# Fitting a nanobody to a helical face of a HepT-like protein

A binder at this site had to cover exposed hydrophobic side chains while accommodating the charged and polar groups among them. The surface, mostly helical with a short stretch of loop, belonged to a bacterial HepT-like domain-containing protein, and the binder was a nanobody. All structures and binding outcomes here were in silico predictions, not measurements.

Target: MNICQQIEKRINVECLLIDKVVDRALLAWAEAGKYPEVQSLYLDSVALNLHGFYTGIERLFELIARHIDESVPSDKNWHRSLLKQMTEKYKKL

Starting nanobody: EVQLVESGGGLVQTGDSLRLSCAASGSISSINSMAWFRQAPGKQRELVARVTSDGSTNYADFAKVRFTISRDTAKQTVYLQMSSLRPEDTAVYYCAVLRFPRFYWGQGTQVTVSS

Computed backbone of the complex, before any changes:
């Protein structure tokens, strides 16, 4: 498996994990609205999954940054280019 | 499916300490939160304390000083250490578990604090 295939596989796995915690946070938010007596426990679940989301995003950025350093170690502006590309993608959405 | 068994309730005097236990059993592995609630006669059931899977705890105002919740994740057991008990703490204490997305209640254990 070449380096590009390894990076793609790891990114895909991280994105799936992020999607899972987003889905769980949204479901926990919906359940909190249905059950006032135990709402606080469902809101704890929302908070934990939101933390998981931010941690997942950090792992994704670290993964991308680490592999960029290995491939193009002297391009100090690549991180800004990546952020710009991601920002433009979300604008089109 | 989760089954909950509370224990440790009873009749005590004002100022006494009491430790409640709740063991979770059945299917399994990922319990998100464990909590204690209480219901005094004629009142709504209220949260006493809760603990999440990351170990974070949260307490009702009346419980912050006198009560301590703890969790043994290996045994899937939650405890409530109650100290300086007062007659107004008299209630049925319920164990509760969130195994997302479902919520489970125990049968309750009676705590009675005499003057």
């Amino acid at each position: 498996m070449n380096i590009c295939q390894q990076i793609e596989k790891r990114i895909n796995v991280e994105c799936l994990l992020i999607d899972k915690v987003v889905d769980r946070a949204l479901l926990a938010w919906a359940e909190a609205g249905k059950y006032p007596e135990v709402q606080s426990l469902y809101l704890d679940s929302v908070a934990l999954n939101l933390h998981g989301f931010y941690t997942g995003i950090e792992r994704l950025f670290e993964l991308i940054a680490r592999h960029i350093d290995e491939s193009v170690p002297s391009d100090k502006n690549w991180h800004r280019s990546l952020l710009k590309q991601m920002t433009e993608k979300y604008k089109k959405l | 499916e989760v089954q909950l068994v509370e224990s440790g309730g009873g009749l005590v005097q004002t100022g006494d300490s009491l430790r409640l236990s709740c063991a979770a059993s059945g299917s399994i592995s990922s319990i998100n939160s464990m909590a204690w609630f209480r219901q005094a006669p004629g009142k709504q059931r209220e949260l006493v304390a809760r603990v999440t899977s990351d170990g974070s705890t949260n307490y009702a105002d009346f419980a912050k000083v006198r009560f301590t919740i703890s969790r043994d994740t290996a045994k899937q057991t939650v405890y409530l250490q109650m100290s300086s008990l007062r007659p107004e703490d008299t209630a049925v204490y319920y164990c509760a578990v969130l195994r997302f997305p479902r919520f489970y209640w125990g049968q309750g254990t009676q705590v009675t604090v005499s003057s």

Numbering is sequential along each chain, with no antibody scheme. A script chose the edits, all in the binder. Each mutant was built from and compared with the template, the best design so far, and its edits were dropped unless it became the new template.

## Arginine 50 to lysine, threonine 52 to proline, leucine 98 to glycine

In CDR2, Arg50 formed a salt bridge with target Asp44, which Thr52 also touched. In CDR3, Leu98 lay against target Leu41 and Tyr42. The combination was likely a severe setback for binding, and no reliable complex emerged. Disturbing polar and hydrophobic contacts together left the cause unclear.

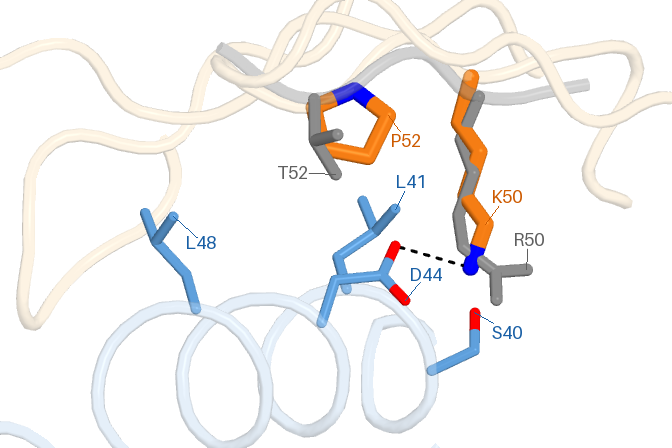
Arginine 50 to lysine and threonine 52 to proline near target Ser40, Leu41, Asp44 and Leu48, with old side chains gray, new ones orange and target residues blue. Each close-up shows one of several predicted models, with close polar atoms joined by dashes; some don't hold up in repeat predictions, and the text doesn't count them.

## Arginine 50 to serine, phenylalanine 100 to tyrosine

Besides its salt bridge, Arg50 touched target Ser40 and Leu41, while Phe100 in CDR3 covered target Arg24, Leu27, Ala28 and Tyr42. The predicted effect on affinity was strongly detrimental. The binder could not be placed with confidence, perhaps because serine was too short to replace arginine at Asp44.

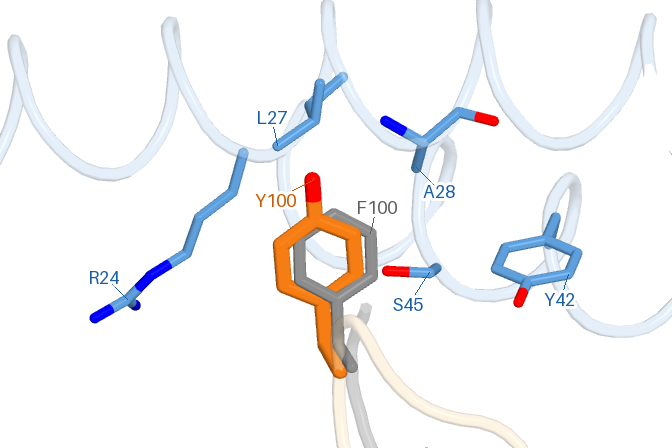
Phenylalanine 100 to tyrosine beside target Arg24, Leu27, Ala28 and Tyr42.

## Serine 53 to tyrosine, phenylalanine 100 to aspartate

Ser53 in CDR2 only grazed target Leu48, whereas Phe100 covered the patch around target Leu27. This mutant was a weaker predicted hit than the template. Tyr53 leaned on Leu48, and Asp100 hydrogen-bonded to target Ser45 and Asn49. Those bonds probably did not repay uncovering a largely nonpolar patch.

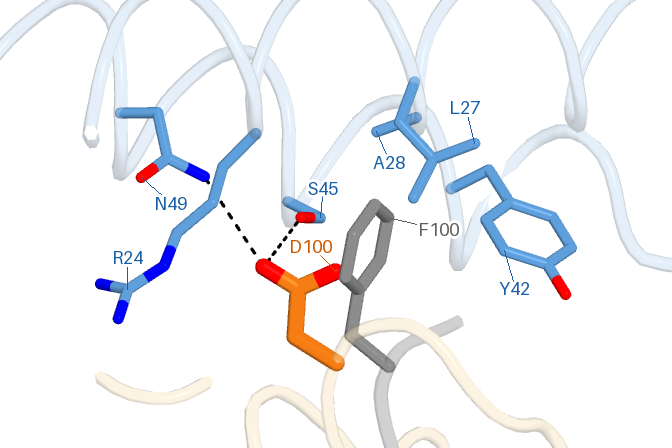
Phenylalanine 100 to aspartate among target Leu27, Ala28, Ser45 and Asn49.

## Asparagine 32 to threonine, phenylalanine 103 to valine

Asn32 in CDR1 brushed target Ser45, and Phe103 in CDR3 rested on target Val38 and Leu41. The pair was likely an improvement in binding and became the template. Val103 met Val38 and target Tyr42, which the binder's Phe100 released, while Thr32 skimmed target Leu48. A compact hydrophobe may have fitted better at 103, though neither edit was tested alone.

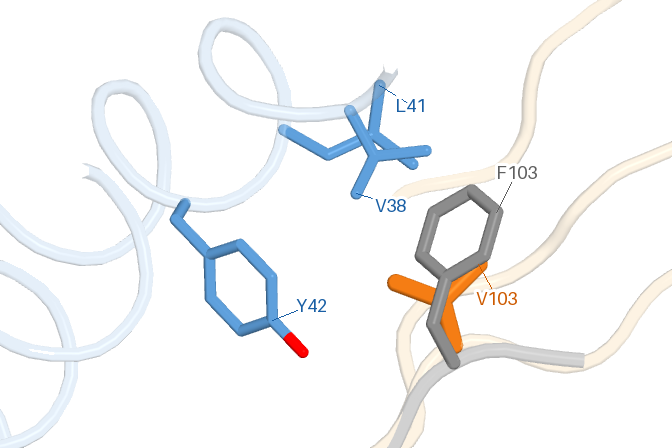
Phenylalanine 103 to valine beside target Val38, Leu41 and Tyr42.

## Serine 53 to asparagine, proline 101 to lysine

Ser53 lay at the edge of target Leu48, and Pro101 in CDR3 made a backbone hydrogen bond to target Tyr42. The expected effect on affinity was detrimental. Asn53 stayed peripheral. Lys101 kept the bond and reached target Leu27, but Phe100 lost its hold on target Arg24, Leu27 and Ala28, a plausible source of the cost.

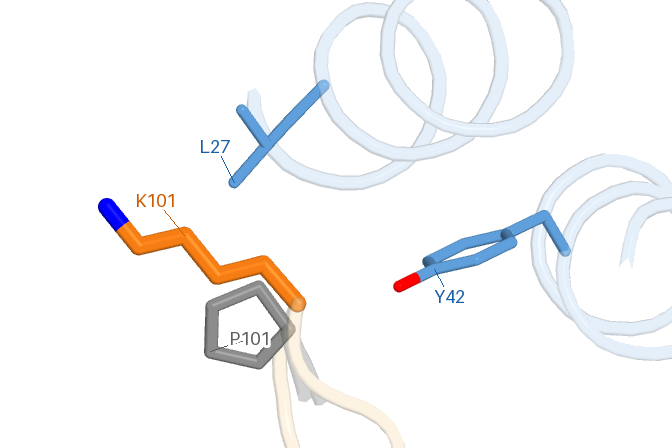
Proline 101 to lysine near target Leu27 and Tyr42.

## Leucine 98 to isoleucine, phenylalanine 100 to leucine

Leu98 covered target Leu41 and Tyr42, and Phe100 covered target Arg24, Leu27 and Ala28. The mutant was modelled as a comparable hit to the template. Ile98 kept both partners, Leu100 traded Leu27 for Tyr42 and target Ser45, and the binder's Ser33 gained a hydrogen bond to target Asp44. An aromatic ring at 100 seemed unnecessary.

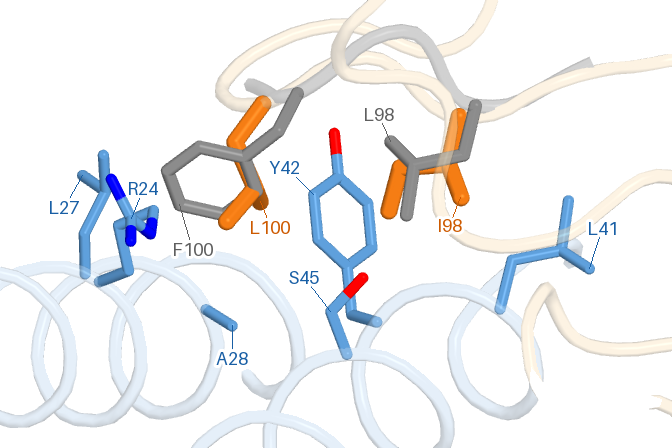
Leucine 98 to isoleucine and phenylalanine 100 to leucine against target Arg24, Ala28, Leu41 and Tyr42.

## Threonine 52 to phenylalanine, leucine 98 to isoleucine

Thr52 sat against target Asp44, and Leu98 against target Leu41 and Tyr42. These edits were likely a major setback for binding, leaving no dependable pose. Since Ile98 had just been tolerated, suspicion fell on the bulky ring introduced beside Asp44.

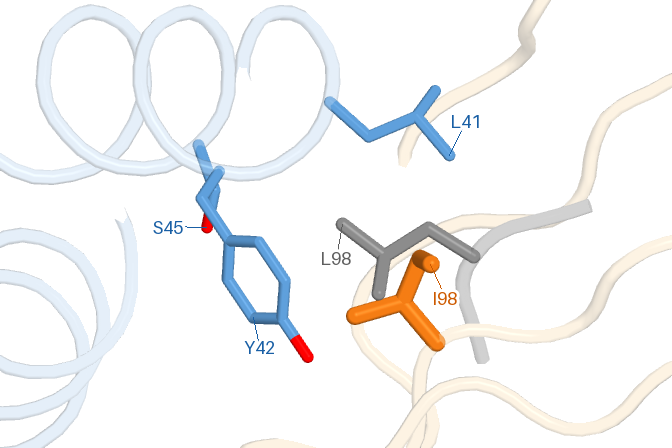
Leucine 98 to isoleucine beside target Leu41, Tyr42 and Ser45.

## Serine 33 to aspartate, leucine 98 to phenylalanine

Ser33 in CDR1 lightly touched target Leu41 and Asp44, and Leu98 also met Leu41. The computed effect on affinity was sharply detrimental. Asp33 pressed on Leu41, Phe98 left it for target Tyr42 and Ser45, and the binder's Arg50 and Thr52 lost their packing against Asp44. Repulsion between the aspartates or crowding by the ring could have been responsible.

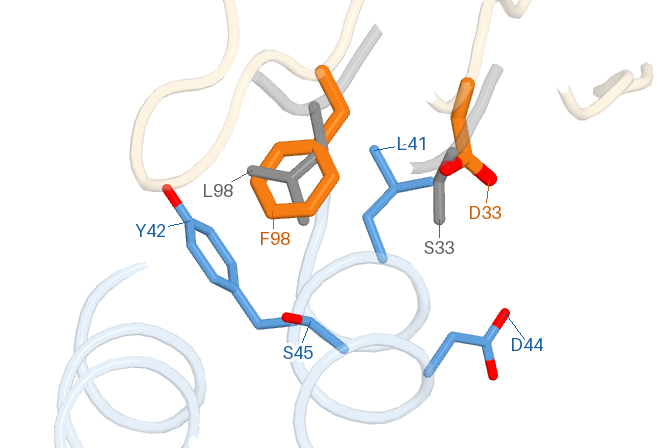
Serine 33 to aspartate and leucine 98 to phenylalanine around target Leu41, Tyr42, Asp44 and Ser45.

## Isoleucine 31 to proline, aspartate 54 to serine, arginine 102 to proline

Ile31 in CDR1 had no stable partner, Asp54 in CDR2 rested on target Leu48, and Arg102 in CDR3 grazed target Tyr42. The mutant was predicted to be a weaker hit. Ser54 loosened from Leu48, and neither proline added a contact, though the binder's Ser33 and Val103 closed on target Leu41. The prolines may have strained their loops, but the contacts offered no clear explanation.

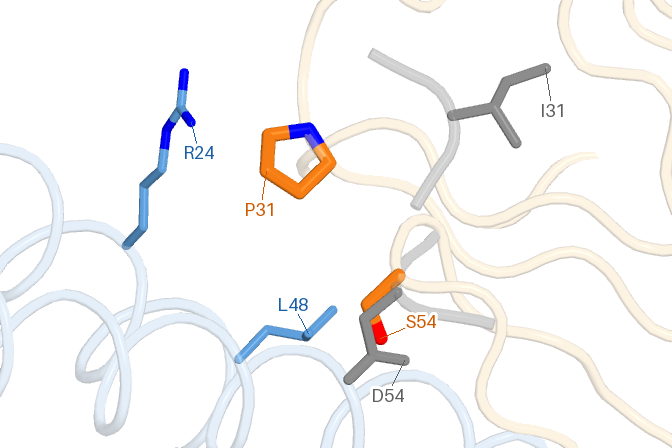
Aspartate 54 to serine and isoleucine 31 to proline, with target Arg24 and Leu48.

## Arginine 50 to threonine, valine 103 to tyrosine

Arg50 paired with target Asp44, and Val103 touched target Val38 and Tyr42. Together these edits were likely a setback for binding. Thr50 hydrogen-bonded to Asp44 but gave up the salt bridge and target Ser40, while Tyr103 kept valine's partners and added target Tyr35. The extra aromatic contact apparently failed to offset a thinner grip around Asp44.

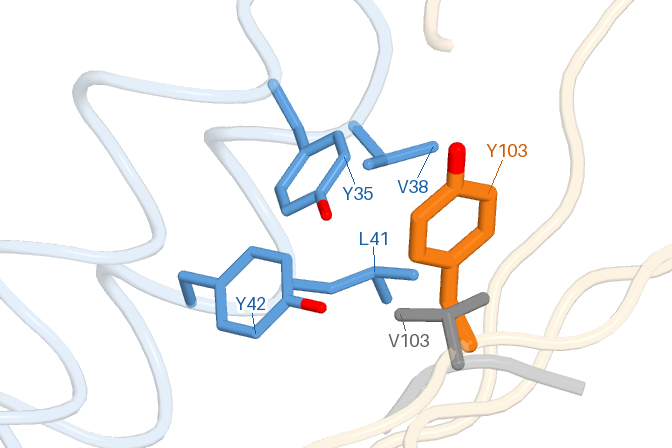
Valine 103 to tyrosine among target Tyr35, Val38, Leu41 and Tyr42.

## Arginine 50 to histidine, leucine 98 to isoleucine, proline 101 to valine

Arg50 engaged target Ser40 and Asp44, Leu98 covered target Leu41 and Tyr42, and the Pro101 backbone bonded to Tyr42. No net effect on affinity was expected. His50 kept Ser40 and hydrogen-bonded to Asp44, and Ile98 added target Ser45. Val101 lost the backbone bond but took over target Leu27 and Ala28 from Phe100. In this setting the salt bridge appeared replaceable.

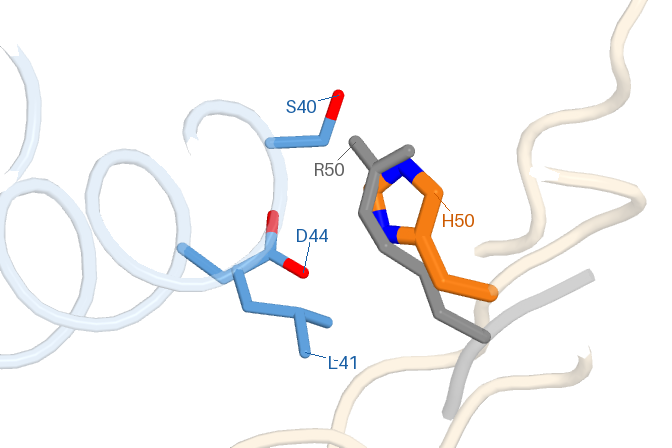
Arginine 50 to histidine beside target Ser40, Leu41 and Asp44.

## Phenylalanine 100 to glycine, valine 103 to glutamate

Phe100 shielded target Arg24, Leu27 and Ala28, and Val103 shielded target Val38 and Tyr42. This was a far weaker predicted hit, with no trustworthy binding geometry. Removing one hydrophobic side chain and replacing another with a charge probably stripped away too much of CDR3's nonpolar face.

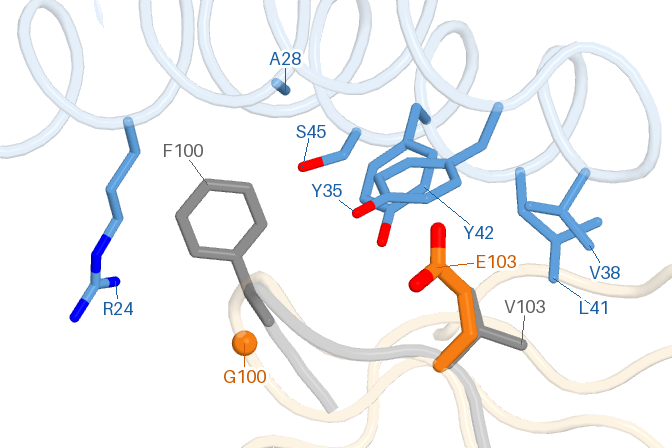
Phenylalanine 100 to glycine and valine 103 to glutamate, laid onto the template's pose near target Arg24, Ala28, Val38 and Tyr42.

## Serine 33 to alanine, arginine 102 to asparagine

Ser33 brushed target Leu41 and Asp44, and Arg102 brushed target Tyr42. For binding, the pair was likely a wash. Ala33 and Asn102 remained marginal contacts, suggesting that neither the hydroxyl nor the positive charge had contributed much.

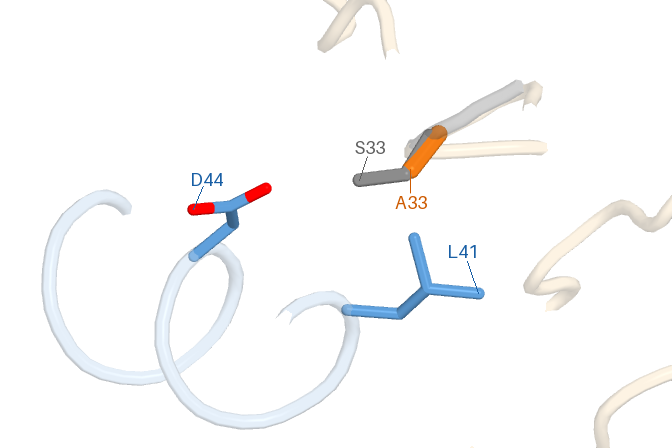
Serine 33 to alanine near target Leu41 and Asp44.

## Serine 33 to glycine, serine 53 to methionine, aspartate 54 to glutamate

Ser33 skimmed target Leu41 and Asp44, while Asp54 and, more faintly, Ser53 met target Leu48. The predicted effect on affinity was negligible. Gly33 lost contact and Glu54 drew back, but Met53 and the binder's Thr32 settled on Leu48. Coverage of that leucine seemed simply to have changed hands.

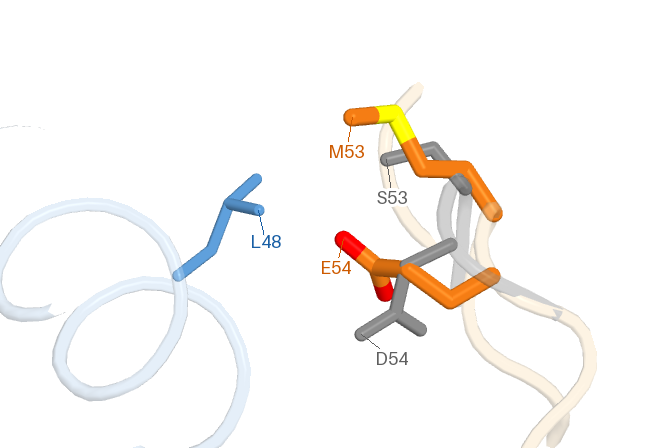
Serine 53 to methionine and aspartate 54 to glutamate around target Leu48.

## Arginine 50 to lysine, valine 103 to lysine

Arg50 held target Asp44, and Val103 lay on target Val38 and Tyr42. The mutant was computed to be a much weaker hit, and its placement was unreliable. Lysine preserved the charge at 50 but not arginine's broad hydrogen-bonding group, and at 103 it brought a charge to a hydrophobic surface. Either could have mattered.

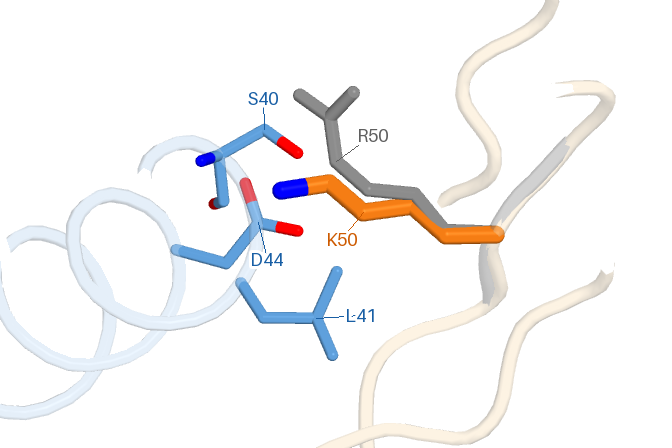
Arginine 50 to lysine, laid onto the template's pose beside target Ser40, Leu41 and Asp44.

## Serine 33 to tyrosine, threonine 52 to tyrosine, phenylalanine 100 to tryptophan

Ser33 and Thr52 flanked target Asp44, and Phe100 lay over target Arg24, Leu27 and Ala28. The set was likely a severe setback for binding. No credible complex formed, plausibly because the larger rings overfilled the interface. Again a ring at 52 accompanied loss of the pose.

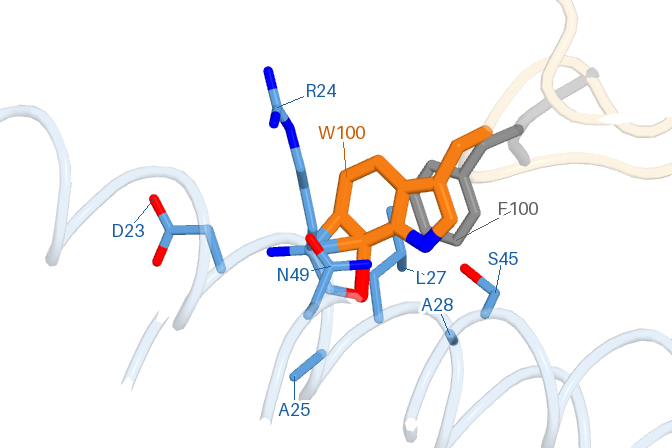
Phenylalanine 100 to tryptophan near target Arg24, Leu27, Ala28 and Ser45.

## Phenylalanine 100 to tyrosine, proline 101 to methionine

Phe100 occupied the patch around target Leu27, and Pro101 bonded through its backbone to target Tyr42. Essentially no effect on affinity was expected. Tyr100 made no lasting contact, but Met101 kept the bond and covered Leu27, Tyr42 and target Ala28. The neighbor had apparently compensated, so the patch could be served from either position.

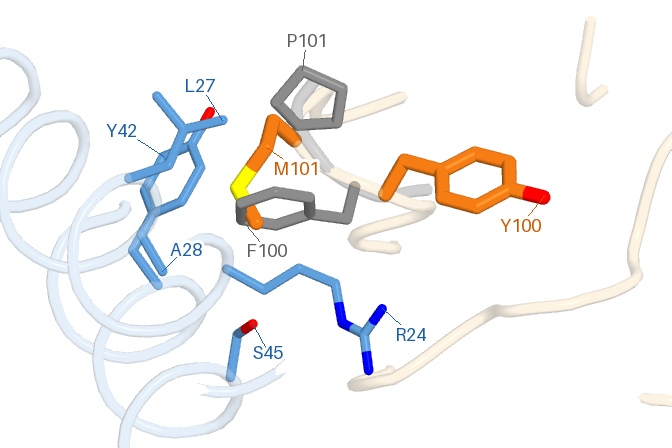
Phenylalanine 100 to tyrosine and proline 101 to methionine beside target Leu27, Ala28 and Tyr42.

## Serine 33 to isoleucine, phenylalanine 100 to methionine, arginine 102 to valine

Ser33 grazed target Leu41 and Asp44, Phe100 covered target Arg24, Leu27 and Ala28, and Arg102 skimmed target Tyr42. This mutant was a stronger predicted hit and became the template. Ile33 nestled against Leu41, Asp44 and target Ser45, while Met100 gave up Arg24 and spanned Leu27, Ala28, Tyr42 and Ser45. Val102 stayed peripheral, and the binder's Thr52 and Pro101 gained target Leu48 and Leu27, respectively. Fuller aliphatic packing probably helped, though no single edit could be credited.

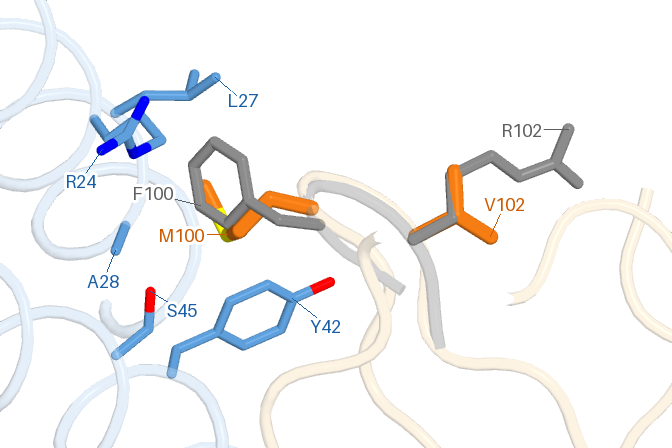
Phenylalanine 100 to methionine and arginine 102 to valine near target Leu27, Ala28, Tyr42 and Ser45.

## What the predictions favored

The best design carried Thr32, Ile33, Met100, Val102 and Val103. Its interface was modelled with confidence, and it was predicted to bind far better than the starting nanobody.

Final nanobody: EVQLVESGGGLVQTGDSLRLSCAASGSISSITIMAWFRQAPGKQRELVARVTSDGSTNYADFAKVRFTISRDTAKQTVYLQMSSLRPEDTAVYYCAVLRMPVVYWGQGTQVTVSS

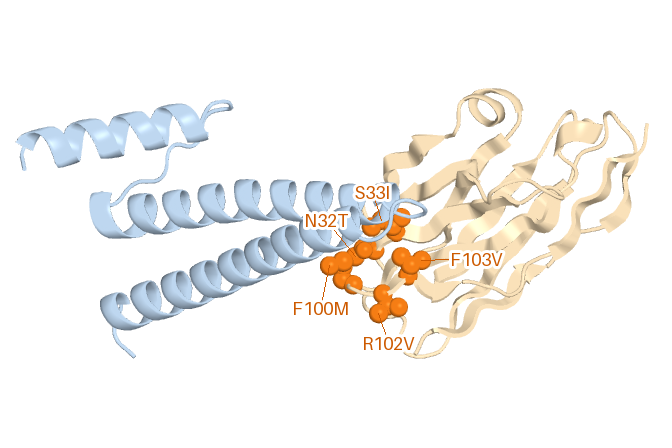
The final complex, with the target pale blue, the binder pale orange and side chains that differ from the start as orange spheres.

The predictions favored medium-sized aliphatic side chains over target Val38, Leu41 and Tyr42: isoleucine at binder position 33, leucine or isoleucine at 98, and valine at 103. They also favored a hydrophobe at 100 or 101 to cover target Leu27 and Ala28, with Met100 beside Pro101 in the best design. Target Asp44 was best served by the binder's Arg50 with a small Thr52 alongside, although histidine at 50 was tolerated in one combination.

In the framework, binder Arg45 formed a salt bridge with target Glu37, and binder Trp105 lay against Glu37 and Val38; neither was varied. Binder positions 53 and 102 looked peripheral.

With the caveat that edits always came in groups, the predictions argued against rings at 52, lysine or short polar residues at 50, aspartate or tyrosine at 33, glycine or phenylalanine at 98, glycine or tryptophan at 100, and charged side chains at 100, 101 or 103.